Scientist: The target is 6-carboxy-5,6,7,8-tetrahydropterin synthase from Clostridium: MFTYEVIKKVKFDAAHFIPEYKGKCRNIHGHTWFVEAGVKGNKLENGMLFDFTILKKELKSICDEFDHKFLNELEEFKELAPTAENIGRVIYEKIEDKLDKGLELSFIKVFENPDSWVTVTKD

The starting design is an antibody Fv: VH: QVQLQQPGAELVKPGTSMKLSCKASGYPFTAAIMHWVKQRPGQGLEWIGMIYPAIGRAKYNENFKSKATLTVDKSSSTAYMQFSSLTSEDSAVYYCVRQEILFSIDDELKVYWGQGTTLTVSS VL: DIVLTQSPASLAVSLGQRATISCRASESVTHSRRNFMHWYQQKPGQPPKLLIFRASQLQSGIPVRFSGSGSRTDFTLTINPVEADDVATYYCHQDTVKSDTFGSGTKLEIK

Predicted complex (target, then binder):
Amino acid sequence: MFTYEVIKKVKFDAAHFIPEYKGKCRNIHGHTWFVEAGVKGNKLENGMLFDFTILKKELKSICDEFDHKFLNELEEFKELAPTAENIGRVIYEKIEDKLDKGLELSFIKVFENPDSWVTVTKD
Amino acid sequence: QVQLQQPGAELVKPGTSMKLSCKASGYPFTAAIMHWVKQRPGQGLEWIGMIYPAIGRAKYNENFKSKATLTVDKSSSTAYMQFSSLTSEDSAVYYCVRQEILFSIDDELKVYWGQGTTLTVSS
Amino acid sequence: DIVLTQSPASLAVSLGQRATISCRASESVTHSRRNFMHWYQQKPGQPPKLLIFRASQLQSGIPVRFSGSGSRTDFTLTINPVEADDVATYYCHQDTVKSDTFGSGTKLEIK
Repeated sequence: MFTYEVIKKVKFDAAHFIPEYKGKCRNIHGHTWFVEAGVKGNKLENGMLFDFTILKKELKSICDEFDHKFLNELEEFKELAPTAENIGRVIYEKIEDKLDKGLELSFIKVFENPDSWVTVTKD
Repeated sequence: QVQLQQPGAELVKPGTSMKLSCKASGYPFTAAIMHWVKQRPGQGLEWIGMIYPAIGRAKYNENFKSKATLTVDKSSSTAYMQFSSLTSEDSAVYYCVRQEILFSIDDELKVYWGQGTTLTVSS
Repeated sequence: DIVLTQSPASLAVSLGQRATISCRASESVTHSRRNFMHWYQQKPGQPPKLLIFRASQLQSGIPVRFSGSGSRTDFTLTINPVEADDVATYYCHQDTVKSDTFGSGTKLEIK
């Protein structure tokens, strides 16, 4: 039995600051963020796990909402510090709400740079 | 314990400018957002604006952009609201309100109100 | 700005009965599974006191007879049963990034 996983990756450029924690205060700084979303399954229709354009469309739409923004001023982060962990959780929930109920998210990865990331899963 | 100290009353002449203070203690000053709210006698609440103390960045209600300027002094943990040219319409109670920035999306909202400054603008 | 229309403007309820206060937003205040809608109680000479946050979550220290419901544009504060200590003005409050606005208030009285 084979299992398949489709992964889509997008990027956005955004600034954020993380509020003071343990006496450190950080200024605004910008990142190029990379986000990967994975969908996993073992049933194919017409040789495909599902219509991959749905995942691409929704992931890109969410990342476009963040692109060229100061994340702290977005509704998602008005009350919540925009850490990579929290950004990942927010993106996970936004995609989960937009995808058809027949699609199951496997993970969201948020990259602060190409070599450093946080993976968000829901078990 | 969180405390927000505001002067109880201020009496000023029309046409002057002045600065209301809100001295914060019991929390890291830069780990929260400071809001300002106006309430005229016997009337409802009007949001004036907010400031991120860590970076000095403020946002304003459109109706107050020409009336109020929000600043902070990090060294004294004090937020300020400065009025331009006061009129009798500015007579009200002014509250400072601390909103904690959360590090977990599931945390309870934490909002603390000052006792308010009663500003009287009279000829 | 997101306009909050609160109804009724005043409400008289017998002790032990149910009070229901409505708040309608001109645009959705629901985003990322969270309702940016809150309820405050204000008594004369005091600052507002947070009762309900994110539409339905009870603030620590607030009696369970206060409850909130709703999503998107339509929200309700329920007080059941009403007690004498509940005489106050109640405000809905939305804090989305588009604007931060309050409803016009509902005065609750005991009849």

How does it sit?

Colleague: The structures and all effects on binding are computed predictions, not measurements. H: and L: mark the binder's heavy and light chains, target residues have no prefix, and numbering is sequential along each chain.

In CDR-H2, H:Y52, H:A54 and H:I55 gather on F17, while H:R57 forms a salt bridge with E73. CDR-H3 pairs its backbone with E79 and A81 through H:L102. The light chain meets an acidic surface, with L:R33 bridging to E96 and D97, and L:R54 to E79.

Scientist: What does L:F36W do?

Colleague: Predicted affinity is much lower. The phenylalanine rests against E75, and the larger indole may not fit, but the mutant cannot be placed reliably enough to tell.

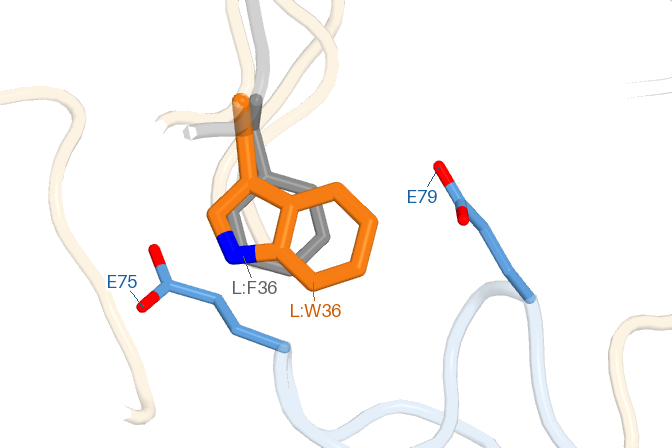
L:F36W overlaid on the earlier pose near E75 and E79, with the old side chain gray, the new one orange and target residues blue. Dashes in these pictures mark polar contacts in a single prediction; the text counts only contacts that most of the models share.

Scientist: And L:S32K/L:R34K?

Colleague: That is a large predicted loss. L:S32 only grazes the target, while L:R34 hydrogen-bonds to the E76 backbone. The mutant's pose is uncertain, so contacts cannot show which lysine matters.

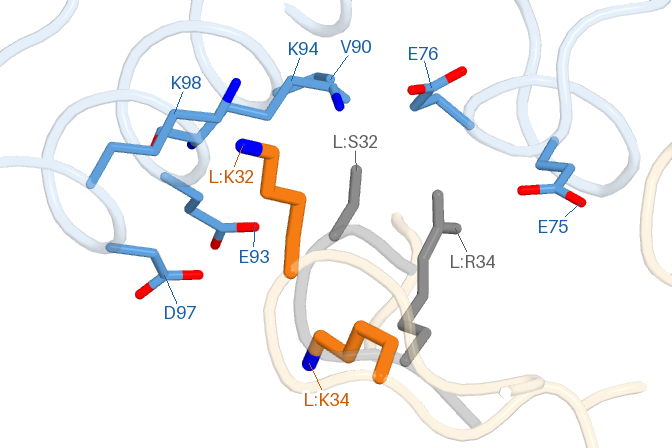
L:S32K/L:R34K overlaid on the earlier pose near E76, E93 and K94.

Scientist: What about H:L102Y/L:R34M?

Colleague: It is a poorer predicted binder. H:L102 originally lies against E79, and methionine cannot reproduce arginine's side-chain hydrogen bonding. Either change could matter, but there is no dependable pose to judge from.

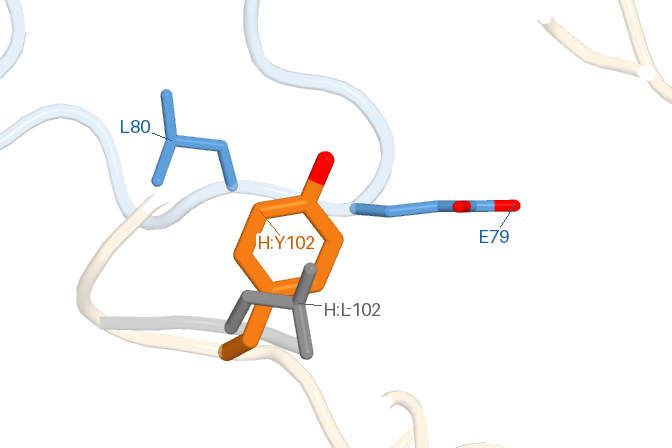
H:L102Y beside E79 and L80.

Scientist: How does L:R34I/L:F36W fare?

Colleague: It is predicted to be damaging. It replaces the residues touching E76 and E75, and its own contacts are unresolved. The starting sequence remains the working design.

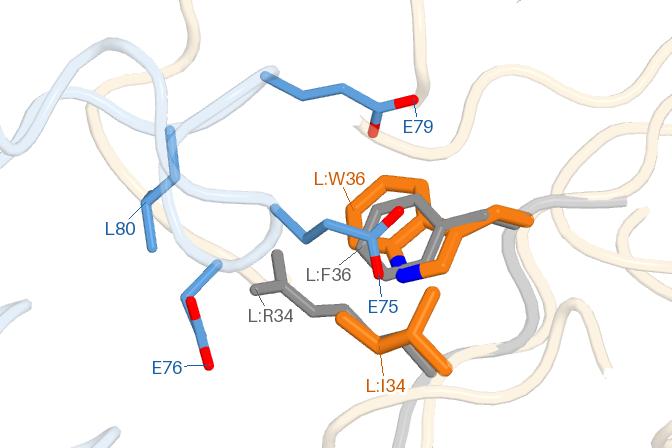
L:R34I/L:F36W near E75, E76, E79 and L80.

Scientist: What happens with L:D95T?

Colleague: Predicted affinity is higher, and this becomes the working design. The aspartate touches K78 but puts a negative charge near E79. Threonine is neutral and hydrogen-bonds to K78 through its backbone. Relief of repulsion probably explains the gain, which comes despite L:F36 leaving E75.

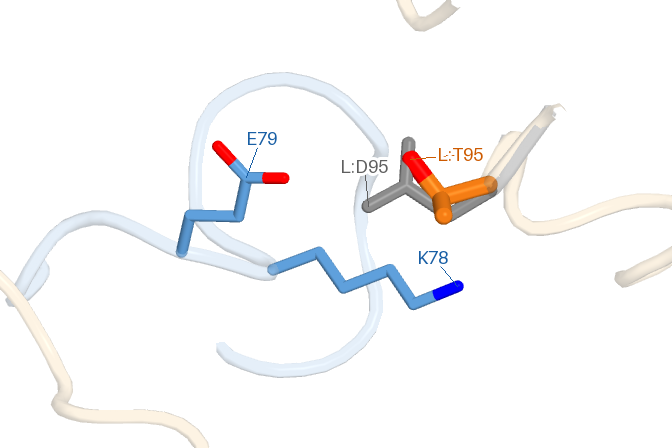
L:D95T beside K78 and E79.

Scientist: And H:Y52I?

Colleague: It is predicted to be tolerated, without a gain, so it is not kept. Isoleucine still covers F17 but loses tyrosine's hydrogen bond to the N72 backbone. New contacts elsewhere, including a hydrogen bond from H:Q99 to E79, may compensate.

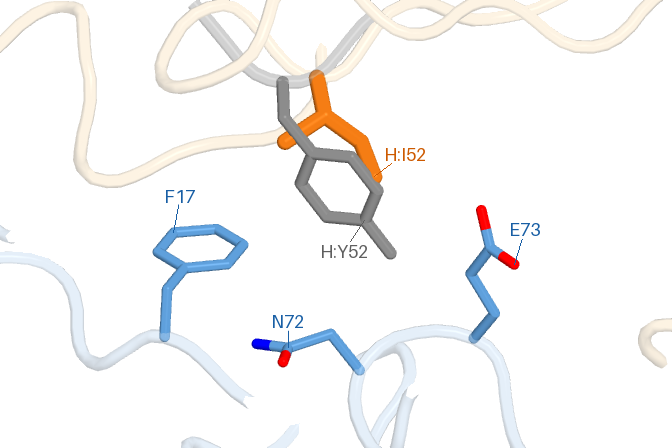
H:Y52I near F17, N72 and E73.

Scientist: What does L:H38M do?

Colleague: Predicted affinity is essentially unchanged. Histidine only brushes E79 and methionine makes no lasting contact, so little seems at stake. Histidine stays.

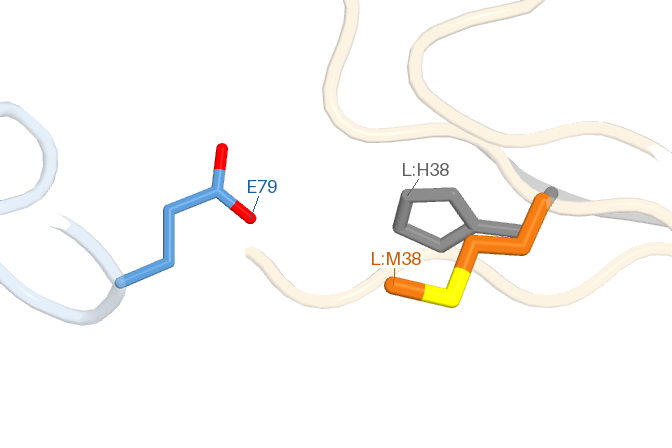
L:H38M near E79.

Scientist: How about L:R54P/L:T95A?

Colleague: This mutant is expected to be a weaker binder. Proline removes the salt bridge to E79, and the hydrogen bond from L:T95 to K78 disappears. L:S32 also loses its hydrogen bond to E76, and L:R34 its salt bridge to E93. These polar losses plausibly explain the result, though neither substitution is isolated.

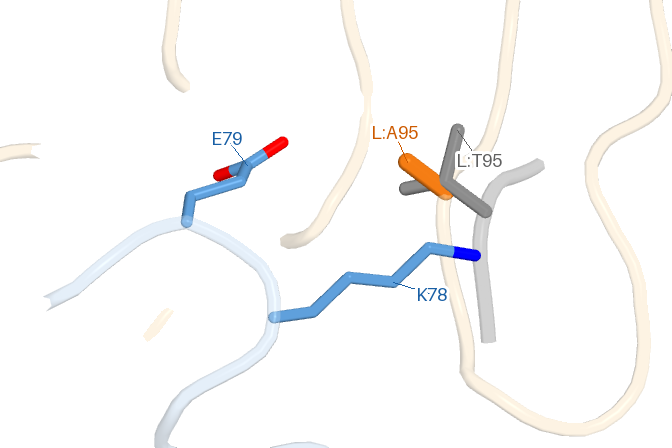
L:T95A beside K78 and E79.

Scientist: And H:Q99L/L:T95W?

Colleague: That is a predicted gain, and both enter the working design. Tryptophan keeps the backbone hydrogen bond to K78 and adds packing against it, as suits a broad ring beside lysine's long carbon chain. The leucine, like the glutamine, hardly reaches E79. Elsewhere, L:F36 meets K78 and L:R33 gains a salt bridge to E93. The contacts point toward tryptophan, but the credit belongs to the pair.

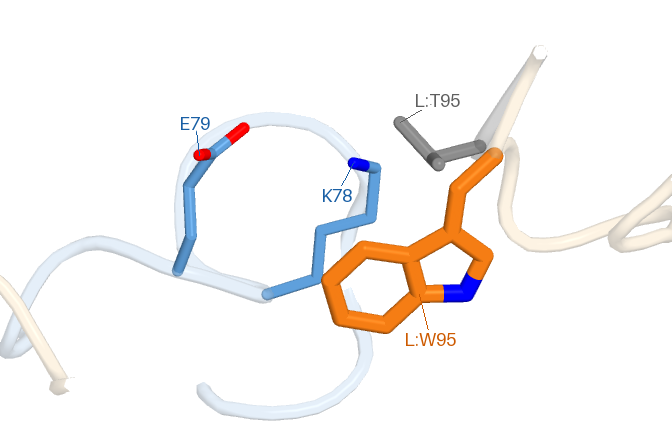
L:T95W beside K78 and E79.

Scientist: What comes of H:R57Y/H:I105P?

Colleague: It is a far poorer predicted binder. Tyrosine still touches F70 but trades the E73 salt bridge for a hydrogen bond. Nearby, H:Y52 lets go of N72 and H:I55 of F70. Proline retains isoleucine's contacts with L80 and R89, so a loosened CDR-H2 seems the likelier cause.

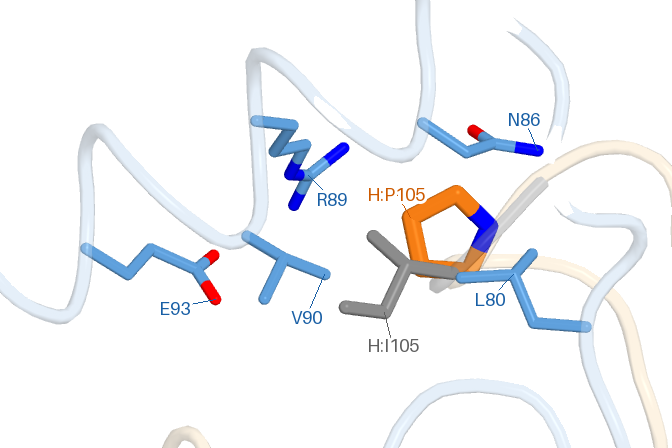
H:I105P near L80, N86 and R89.

Scientist: What about H:E100D?

Colleague: Predicted affinity is lower. Both acids only skim E79, so direct contacts do not explain it. The shorter side chain may shift the loops, since H:A54 leaves F17 and H:I55 leaves F70, while H:P28 reaches Y21.

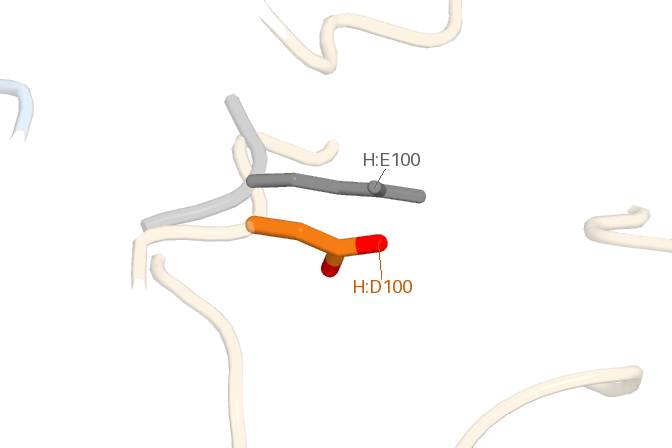
H:E100D, with no target residue close enough to draw.

Scientist: And H:R57Y/L:Q57N?

Colleague: The pair is predicted to be damaging. Tyrosine again replaces the E73 salt bridge with a hydrogen bond, and here loses F70. L:R33 also loses its bridge to E93. Neither L:Q57 nor its replacement holds a contact, which casts suspicion on the tyrosine.

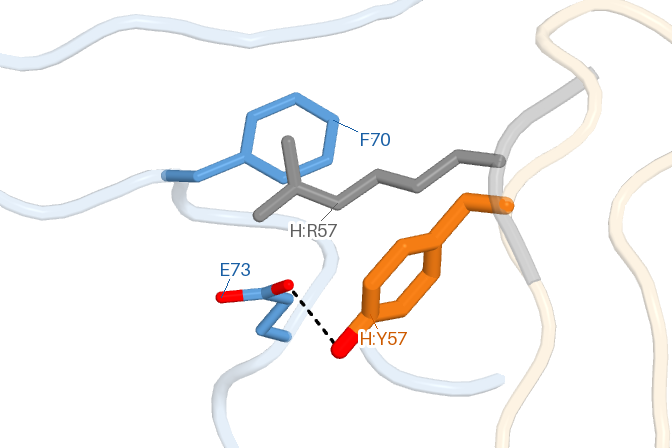
H:R57Y beside F70 and E73.

Scientist: How does H:A32S/H:I105P fare?

Colleague: Predicted binding is about the same, and neither is kept. Serine, like alanine, has no stable target contact, and proline preserves the packing on L80 and R89. This suggests that proline alone does not account for the large loss with H:R57Y/H:I105P.

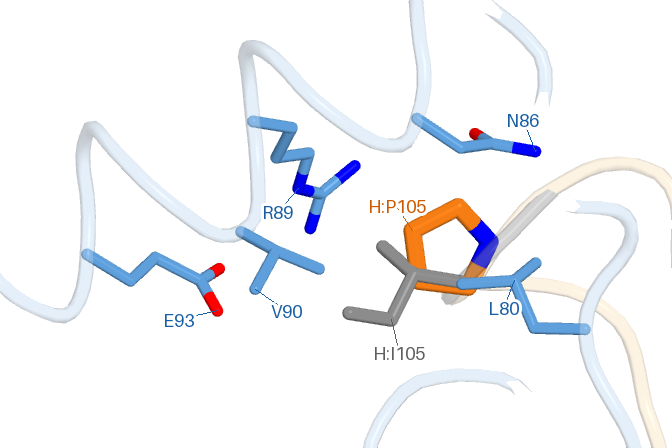
H:I105P with L80, R89 and E93.

Scientist: What does H:F103D/H:L109R do?

Colleague: It is predicted to be advantageous and becomes the working design. Aspartate gives up phenylalanine's packing on P19 and A81 but keeps the backbone hydrogen bond to N86. Where leucine scarcely reaches E79, arginine lies against it and forms a salt bridge, and H:L99 and L:W95 close in on E79 too. That charge pairing may outweigh the lost ring, though the substitutions' separate effects are unknown.

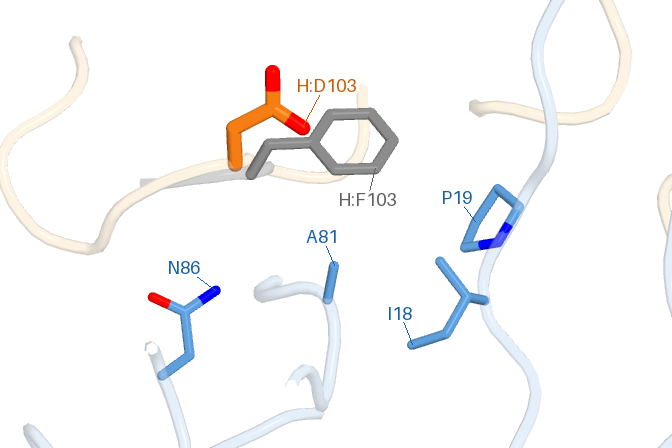
H:F103D near I18, P19, A81 and N86.

Scientist: And H:A31L/H:I105P?

Colleague: There is no clear change in predicted affinity, so the working design stands. Leucine rests on P19 and Y21, where alanine only brushes P19, and proline touches R89 as well as L80. Extra contact does not always bring a predicted gain.

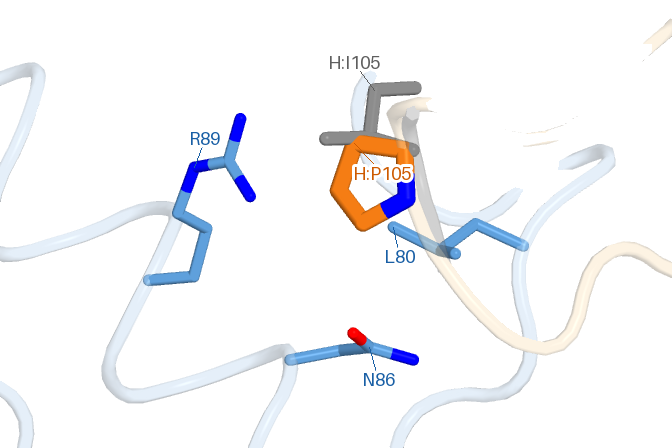
H:I105P beside L80, N86 and R89.

Scientist: What about L:F36M?

Colleague: It is predicted to be tolerated, but is not carried forward. Phenylalanine now lies against K78, whereas methionine just grazes E75. That ring contact seems dispensable, perhaps because L:W95 also covers K78.

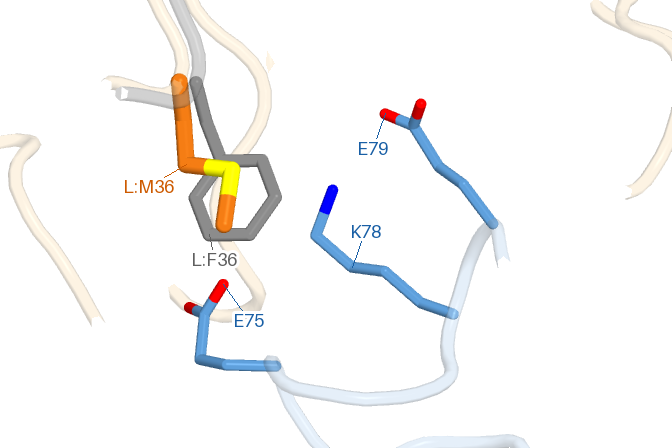
L:F36M near E75, K78 and E79.

Scientist: How does H:R57Y/L:H31S fare?

Colleague: It is expected to be a weaker binder. Tyrosine touches F70 and hydrogen-bonds to E73 but cannot pair with its charge. Serine keeps histidine's contact with E75 and adds a hydrogen bond to E76, while L:S32 loses K94 and L:F36 loses K78. Either substitution could contribute.

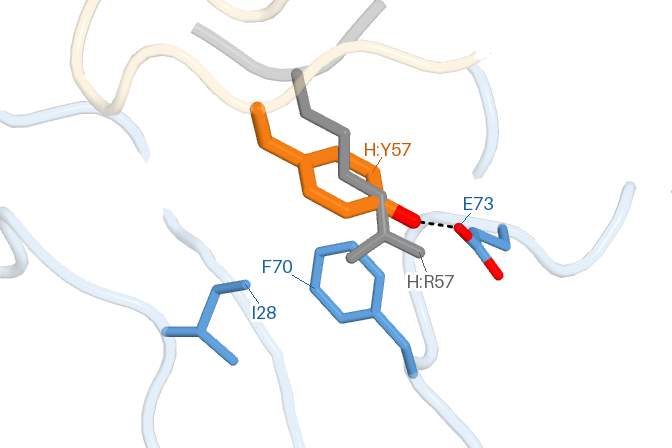
H:R57Y near I28, F70 and E73.

Scientist: Which design is best overall?

Colleague: The one carrying H:Q99L/H:F103D/H:L109R/L:D95W, a far better predicted binder than the start, with a confidently modelled interface: VH: QVQLQQPGAELVKPGTSMKLSCKASGYPFTAAIMHWVKQRPGQGLEWIGMIYPAIGRAKYNENFKSKATLTVDKSSSTAYMQFSSLTSEDSAVYYCVRLEILDSIDDERKVYWGQGTTLTVSS VL: DIVLTQSPASLAVSLGQRATISCRASESVTHSRRNFMHWYQQKPGQPPKLLIFRASQLQSGIPVRFSGSGSRTDFTLTINPVEADDVATYYCHQWTVKSDTFGSGTKLEIK

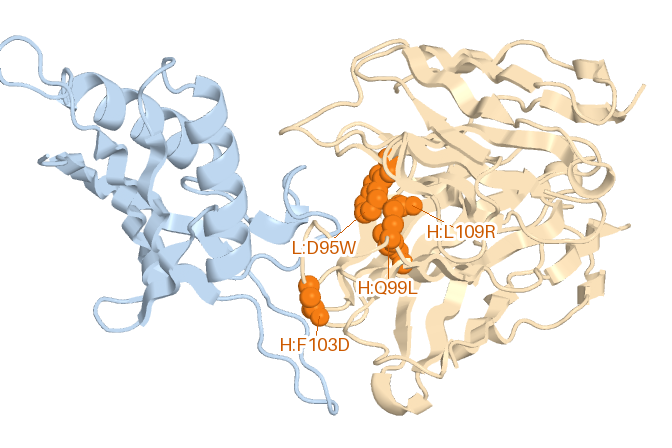
The final complex, with the target pale blue, the binder pale orange and side chains that differ from the start as orange spheres.

Scientist: So what does this target want from a binder?

Colleague: The predictions favor matching the charge of E79 and packing around it and K78. That means a neutral residue in place of L:D95, the only gain traced to a single substitution. The best combination has L:W95 against K78, with H:L99 and the positive H:R109 against E79, although each arrives as part of a pair.

The best model also keeps hydrophobic CDR-H2 side chains on F17, I28 and F70, and backbone hydrogen bonds from H:L102 and H:D103, the latter needing no aromatic ring in this setting. Opposite charges pair H:R57 with E73, H:D106 with R89, L:R33 with E96 and D97, and L:R34 with E93.

The predictions disfavor L:F36W and H:E100D. Every mutant replacing H:R57, L:R34 or L:R54 also has lower predicted affinity, always alongside another substitution, so keeping those arginines is the cautious choice.